# Substitutions in a nanobody against a Fibrella LytTR domain protein

The target was the LytTR family transcriptional regulator DNA-binding domain-containing protein from Fibrella.

Target sequence: MTTASQTAPGPTKIAGTPPQATLQIYQHNMGQQRMPVCELVLLQSNANYTWLVWTNGQRLLMPRTLKYYESKLPTSGFVRLHRNCTVNVQHIKAITRKVRVVEVQLSNGVCLTVARRRWTLVKRQFSQLGIS

Starting nanobody, numbered sequentially: EVQLVESGGGLVQPGGSLRLSCAASGSLSSNTDMAWYRQAPGKGRELVAGINSNGYASYADSVKGRFTISRDNAKNTLYLQMNSLRPEDTAVYYCAFFDFPRGYIPYTEYWGQGTLVTVSS

In silico complex, binder last:
């Protein structure tokens, strides 16, 4: 798969809007497509496949590993919450601490739990990304 | 309790075709993604094809152009049309359903017991 980066060559007619990072995916009946990374909410793996979950609620089941897709994403802006789930930090709406877990609420209504023992590691990743 | 039953496996010559079916019993939400996996002797289980609740399909590179996944939502049944079969397609084929009752994680996964496909002259 090609990289997700996109730059408009020479003069562009799209004034005032910088290019957005994209992720190239293949869908049956639609061929290869470039999807804006800003619309990717989370990645969820199970064994050798990965769901790509988008802002419109669509789940795309892809025959590639989580690591494969992470290598195609920008080097910042995504945080691994546990071994098979990675979230786009731009889509985190709230973090709520509960007795045994930390809940991470995403912009699409998804609510993920992180065990409190793991939260220290995840919080360090947020600090490294400068998340307020 | 959801139970998945695969059918349609068998012995076929190279170049032949088979159609696998997987019927679900029990209650599933309208947000169920479905997939076919296979496991050849001595190898790990691998994804062959997946199809989400909206009908968007994806395929492993090894089967693109030869296999077609489809689903019948009214019957909660998953299909795999396998054309131009090769000896390396020999495996036990498993169906899997991934039920997302809220449309997002968490989900419950269900697996069939498998159906054997043998491609041999």
């Amino acid at each position: 798969m090609t990289t997700a980066s996109q730059t408009a060559p020479g003069p562009t007619k799209i004034a005032g809007t910088p290019p957005q990072a994209t992720l190239q995916i293949y869908q049956h009946n639609m061929g290869q497509q470039r999807m804006p990374v800003c619309e990717l909410v989370l990645l969820q793996s199970n064994a050798n496949y990965t769901w790509l979950v988008w802002t419109n609620g669509q789940r795309l089941l892809m025959p590639r590993t989580l690591k494969y897709y992470e290598s195609k994403l920008p080097t910042s802006g995504f945080v691994r919450l546990h071994r098979n789930c990675t979230v786009n930090v731009q889509h985190i709406k709230a973090i709520t601490r509960k007795v045994r877990v930390v809940e991470v609420q995403l912009s699409n209504g998804v609510c993920l739990t992180v065990a409190r023992r793991r939260w220290t590691l995840v919080k360090r990743q947020f600090s490294q990304l400068g998340i307020s | 309790e959801v139970q998945l039953v695969e059918s349609g496996g068998g012995l076929v010559q190279p170049g032949g075709s088979l159609r696998l079916s997987c019927a679900a019993s029990g209650s599933l939400s309208s947000n169920t993604d479905m997939a076919w996996y296979r496991q050849a002797p001595g190898k790990g289980r691998e994804l062959v094809a997946g199809i989400n609740s909206n009908g968007y399909a994806s395929y492993a590179d090894s089967v693109k152009g030869r296999f077609t996944i489809s689903r019948d939502n009214a019957k909660n049944t998953l299909y795999l049309q396998m054309n131009s079969l090769r000896p390396e397609d020999t495996a036990v084929y498993y169906c899997a359903f991934f039920d997302f009752p809220r449309g997002y994680i968490p989900y419950t996964e269900y697996w069939g017991q498998g159906t054997l496909v043998t491609v041999s002259s």

All structures and outcomes here were computed by structure prediction, and none was measured.

## Round 1: histidine in place of Tyr56, methionine in place of Tyr104 and Ile105

In CDR2, Tyr56 lay against target Gln58. In CDR3, Tyr104 and Ile105 shared target Val110, with Ile105 also reaching Gln44 and Leu112. The prediction for binding came out flat, so the starting design remained the reference.

His56 hydrogen-bonded to target Gln58. Both methionines kept Val110, Met104 adding Gly109 and Met105 trading Leu112 for Trp51, probably an even exchange.

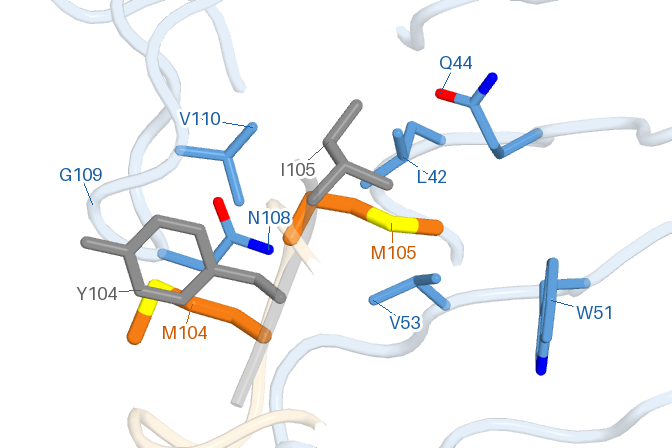
Methionines at binder positions 104 and 105 near target Trp51 and Val110, with old side chains gray, new ones orange and target residues blue. Only one of the repeated predictions is pictured each time, with dashes for its possible hydrogen bonds; some don't hold up in repeat predictions, and the text doesn't count them.

## Round 2: tyrosine in place of Phe98, tryptophan in place of Phe100, asparagine in place of Tyr104

In CDR3, Phe98 touched target Tyr49 and Trp51, Phe100 touched Trp51 and Arg59, and Tyr104 touched Val110. This variant's predicted binding was far stronger, and it became the reference.

Tyr98 packed against target Trp51 and Leu61, Trp100 kept its predecessor's partners, and Asn104 added a hydrogen bond to the Asn108 backbone. Larger aromatics may have covered Trp51 better, though no substitution was tested alone.

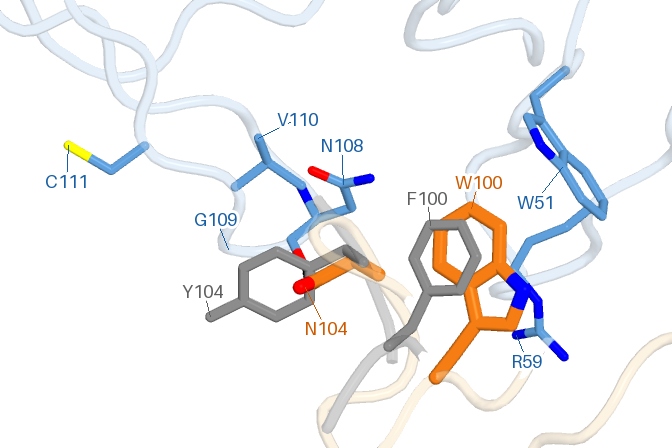
Binder Trp100 and Asn104 with target Trp51, Arg59, Asn108 and Val110.

## Round 3: threonine in place of Ala57, phenylalanine in place of Trp100

Ala57 in CDR2 grazed target Tyr26, Gln27 and Leu60, while Trp100 lay against Trp51 and Arg59. Predicted affinity was reduced, and the reference stood.

Thr57 made only glancing contacts, and Phe100 kept both partners. The smaller ring may have buried less surface, but threonine could also have been responsible.

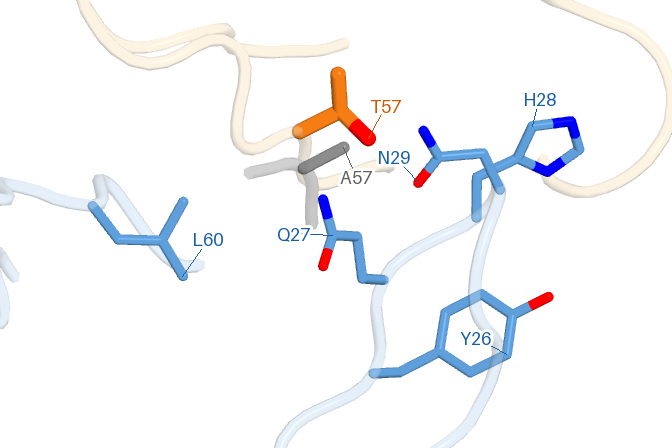
Threonine in place of binder Ala57, near target Tyr26, Gln27 and His28.

## Round 4: valine in place of Pro101, arginine in place of Gly103

In CDR3, Pro101 had no steady partner, and the Gly103 backbone hydrogen-bonded to target Arg59. Relative to the reference, the pair was predicted to disfavor complex formation and was dropped.

Neither new residue held a contact. Target Arg59 lost binder Gly103 and Ser53 but gained Asn31, and binder Asn104 lost its backbone partner. The loop may have shifted without adequate compensation.

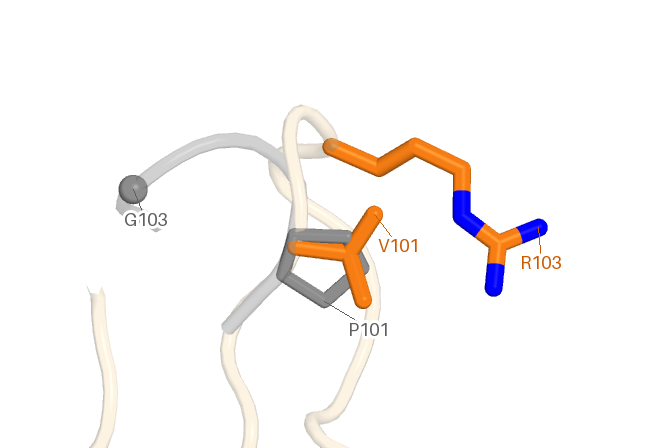
Binder Val101 and Arg103, with the old binder overlaid on the new pose and no target residue close enough to draw.

## Round 5: tyrosine in place of Ser58, serine in place of Asn104, glycine in place of Glu109

Ser58 in CDR2 hydrogen-bonded to the target's Leu61 backbone and touched Met62. In CDR3, Asn104 met target Asn108 and Val110, and Glu109 brushed Asn46. The variant was predicted to engage far less strongly than the reference and was discarded.

It could not be placed reliably on the target. One possibility is that tyrosine was too bulky so near the target's main chain.

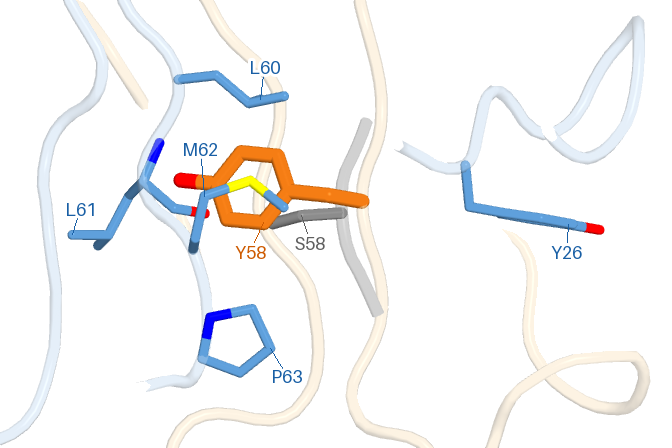
Tyrosine in place of binder Ser58, overlaid on the earlier pose beside target Leu60, Leu61 and Met62.

## Round 6: arginine in place of Asn31, histidine in place of Tyr56, glutamine in place of Gly103

Asn31 in CDR1 grazed target Arg59, the backbone partner of binder Gly103, while Tyr56 touched target Gln27 and Gln58. Predicted binding went sharply down, leaving the reference unchanged.

No dependable pose emerged. His56 had appeared in round 1 without a net penalty, so suspicion fell more on Gln103 or on Arg31, whose charge could repel target Arg59.

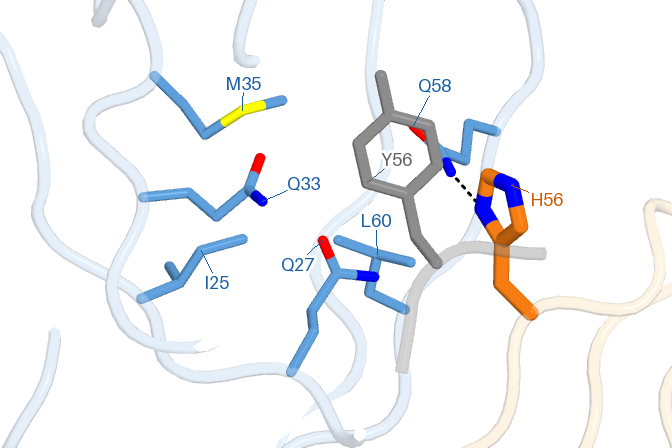
Histidine in place of binder Tyr56, near target Gln27 and Gln58.

## Round 7: phenylalanine in place of Asn54, proline in place of Ser58, asparagine in place of Tyr98

Asn54 in CDR2 touched target Gln58, Ser58 met Leu61 and Met62, and Tyr98 covered Trp51 and Leu61. Modelled binding was far weaker than that of the reference, which was kept.

The binding mode was uncertain. Proline lacks both serine's hydroxyl and a backbone NH, and asparagine removed an aromatic ring, so either could have mattered.

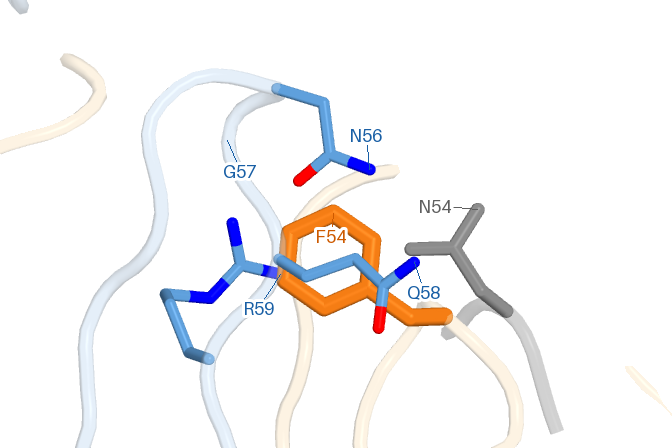
Phenylalanine in place of binder Asn54, overlaid on the earlier pose near target Gln58 and Arg59.

## Round 8: glutamate in place of Asp99, arginine in place of Gly103

Asp99 in CDR3 had no lasting contact, while Gly103 bonded to target Arg59. Expected affinity was essentially unchanged, and the reference stayed.

Neither replacement found a partner. Target Arg59 again lost binder Gly103 and Ser53 and gained Asn31, while binder Asn52 picked up target Gln58. The gains and losses plausibly balanced.

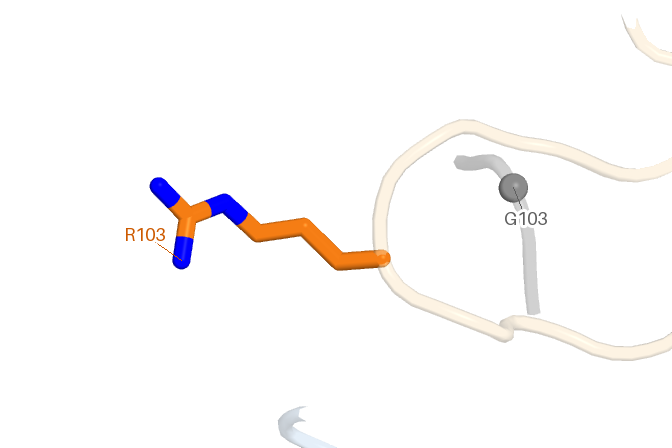
Arginine in place of binder Gly103, with the old binder overlaid on the new pose and no target residue within drawing range.

## Round 9: valine in place of Gly55, leucine in place of Ala57, glycine in place of Tyr107

Gly55 and Ala57 in CDR2 skimmed the target around Gln27. Tyr107 in CDR3 packed against target Trp51 and hydrogen-bonded to it and Asn46. In the model, these substitutions strongly disfavored the complex, and none was retained.

No convincing arrangement was found. Removing the tyrosine was a likely cost, and the added bulk may have crowded CDR2.

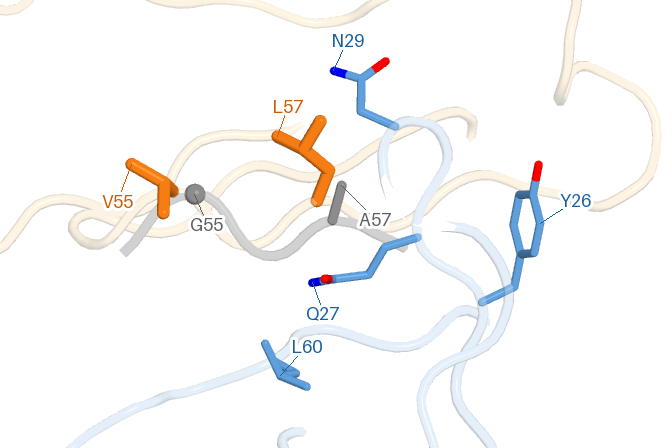
Binder Val55 and Leu57 with target Tyr26, Gln27 and Leu60.

## Round 10: tryptophan in place of Tyr98, serine in place of Asn104

Tyr98 rested against target Trp51 and Leu61, and Asn104 contacted Asn108 and Val110. Predicted engagement was far weaker than for the reference, which stood.

The pose was again unreliable. Tryptophan may have been too large, but Ser104 also appeared in round 5 and could not be cleared.

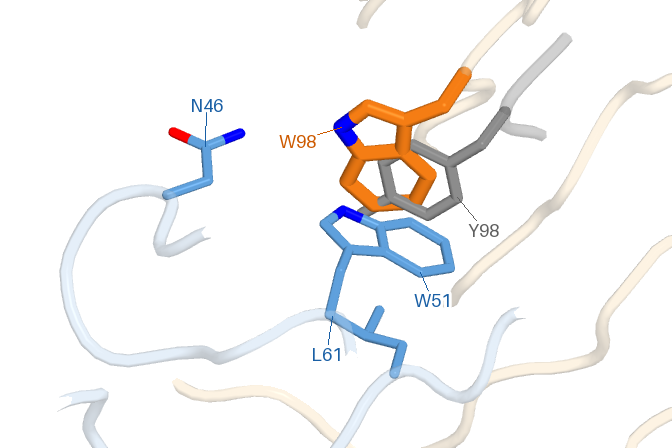
Tryptophan in place of binder Tyr98, with target Asn46, Trp51 and Leu61.

## Round 11: alanine in place of Tyr59, arginine in place of Gly103, glutamine in place of Pro106

Tyr59 in CDR2 touched target Tyr26, Gly103 bonded to Arg59, and Pro106 in CDR3 had no steady partner. Predicted binding went up, making this the reference.

Ala59 grazed target Pro63, Gln106 stayed free, and Arg103 now touched target Gly109. Binder Ile105 gained a backbone hydrogen bond to target Gln44, while binder Asn104 lost its contacts. Arg103 had already accompanied a loss and a tie, so context seemed decisive; perhaps removing the proline let CDR3 resettle.

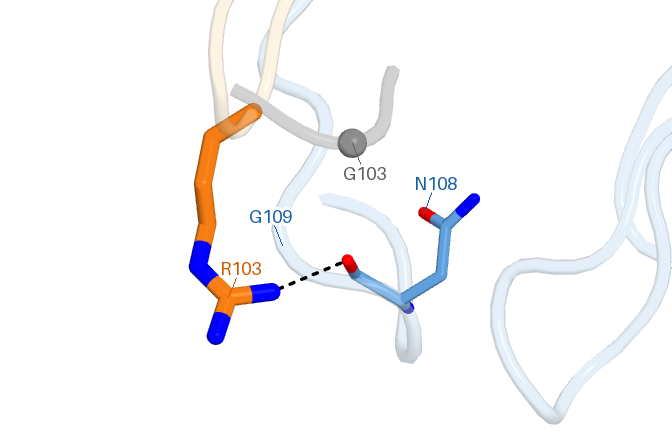
Arginine in place of binder Gly103 near target Asn108 and Gly109, with the old binder overlaid on the new pose.

## Round 12: threonine in place of Ser58, valine in place of Pro101

Ser58 touched target Leu60 and Met62 and bonded to the Leu61 backbone; Pro101 had no regular contact. This variant's computed binding was stronger, and it took over as the reference.

Thr58 kept all three contacts, its methyl group plausibly adding burial. Val101, also present in round 4's loss, remained unengaged. Target Asn46 exchanged binder Tyr107 for Tyr37 and Tyr98, and binder Trp100 reached target Gln44. Neither substitution could be credited alone.

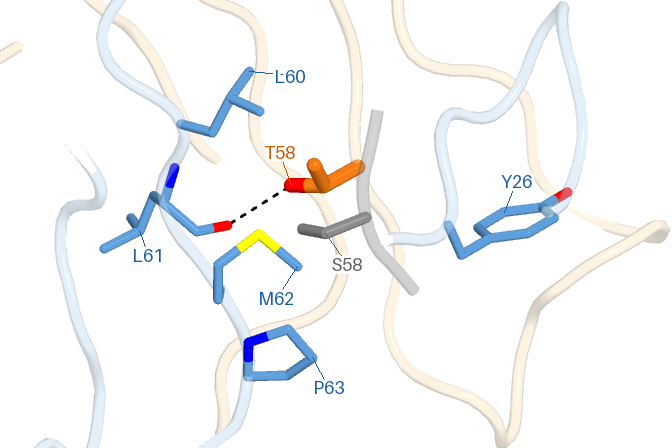
Threonine in place of binder Ser58, beside target Leu60, Leu61 and Met62.

## Round 13: asparagine in place of Asp33, isoleucine in place of Tyr98, valine in place of Ile105

Asp33 in CDR1 touched target Trp51 and formed a salt bridge with Arg59. Tyr98 met target Asn46, Trp51 and Leu61, and Ile105 met Gln44, Cys85 and Leu112. Predicted affinity fell steeply, and the reference was kept.

The complex could not be modelled with confidence. Losing a charge, an aromatic ring and some hydrophobic reach together was probably too much.

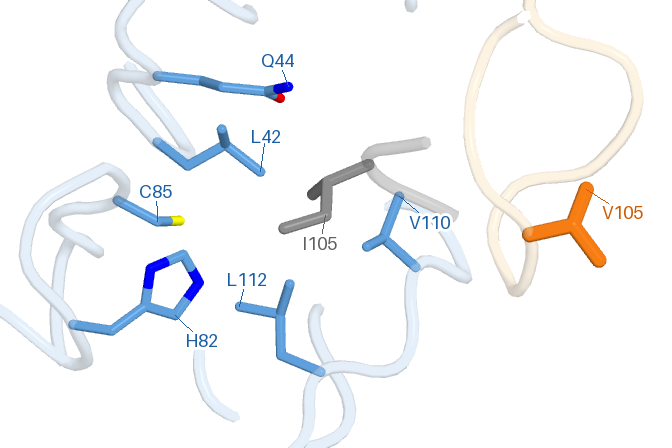
Valine in place of binder Ile105, overlaid on the earlier pose near target Gln44, Cys85 and Leu112.

## Round 14: leucine in place of Thr58, arginine in place of Tyr107

Thr58 bonded to the target's Leu61 backbone between Leu60 and Met62, while Tyr107 packed against and bonded to Trp51. Relative to the reference, complex formation was predicted to be heavily disfavored, and both substitutions were dropped.

Leu58 kept the packing and reached target Gln27 but lost the hydrogen bond. Arg107 left target Trp51 for Asn46, which lost binder Tyr37 and Tyr98. The lost bonds and aromatic packing likely outweighed the gains.

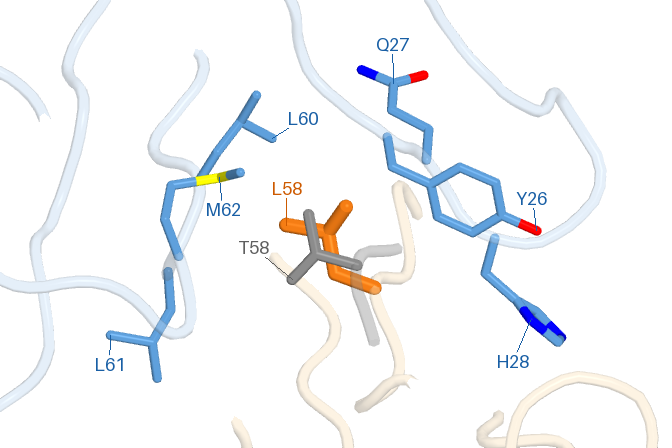
Leucine in place of binder Thr58, with target Gln27, Leu60, Leu61 and Met62.

## Round 15: aspartate in place of Asn52, isoleucine in place of Ala57, tyrosine in place of Ile105

In CDR2, Asn52 and Ala57 bonded to the backbones of target Arg59 and His28, respectively. Ile105 met target Gln44, Cys85 and Leu112. The variant was predicted to engage far less strongly, and the reference held.

Asp52 and Ile57 kept those bonds and added packing. Tyr105 retained target Gln44 but traded Cys85 and Leu112 for Leu42, Val53 and Val110. The salt bridge from binder Asp61 to target Arg64 disappeared. Added bulk may have displaced the binder, though the contacts did not fully explain so large a drop.

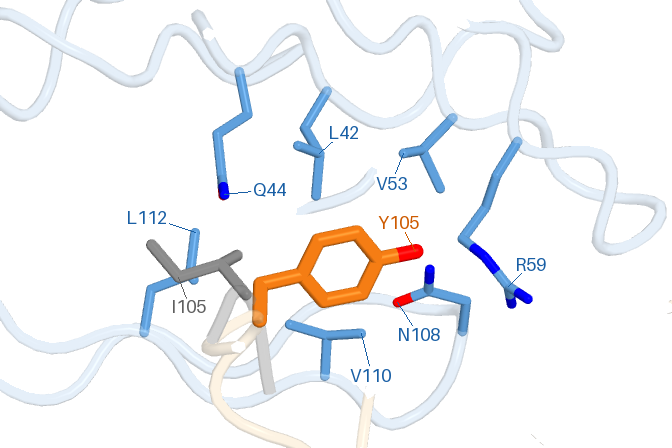
Tyrosine in place of binder Ile105, among target Leu42, Gln44, Val53 and Val110.

## The final design and what the predictions favored

The round 12 design was the best overall, with predicted binding far stronger than at the start. It carried Thr58, Ala59, Tyr98, Trp100, Val101, Arg103, Asn104 and Gln106.

Final sequence: EVQLVESGGGLVQPGGSLRLSCAASGSLSSNTDMAWYRQAPGKGRELVAGINSNGYATAADSVKGRFTISRDNAKNTLYLQMNSLRPEDTAVYYCAFYDWVRRNIQYTEYWGQGTLVTVSS

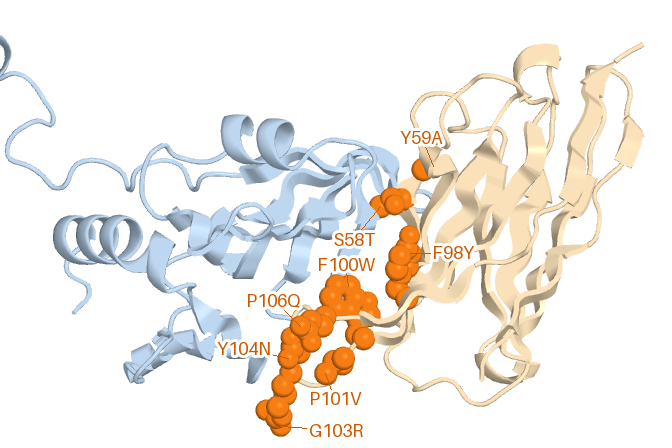
The final complex, with target pale blue, binder pale orange and side chains differing from the start as orange spheres.

The predictions favored aromatic cover for target Trp51 from binder Tyr98, Trp100 and Tyr107, with acidic Asp33 and Asp61 opposite target Arg59 and Arg64. Binder position 58 suited a small hydroxyl side chain beside the target's Leu61 backbone, and position 105 a medium hydrophobic one near target Leu112. Framework Tyr37 and Leu47 packed against target Tyr49.

Since substitutions always came in groups, the cautions are tentative: avoid bulk at binder positions 57 and 58, loss of the rings at 98 and 107, and positive charge facing target Arg59.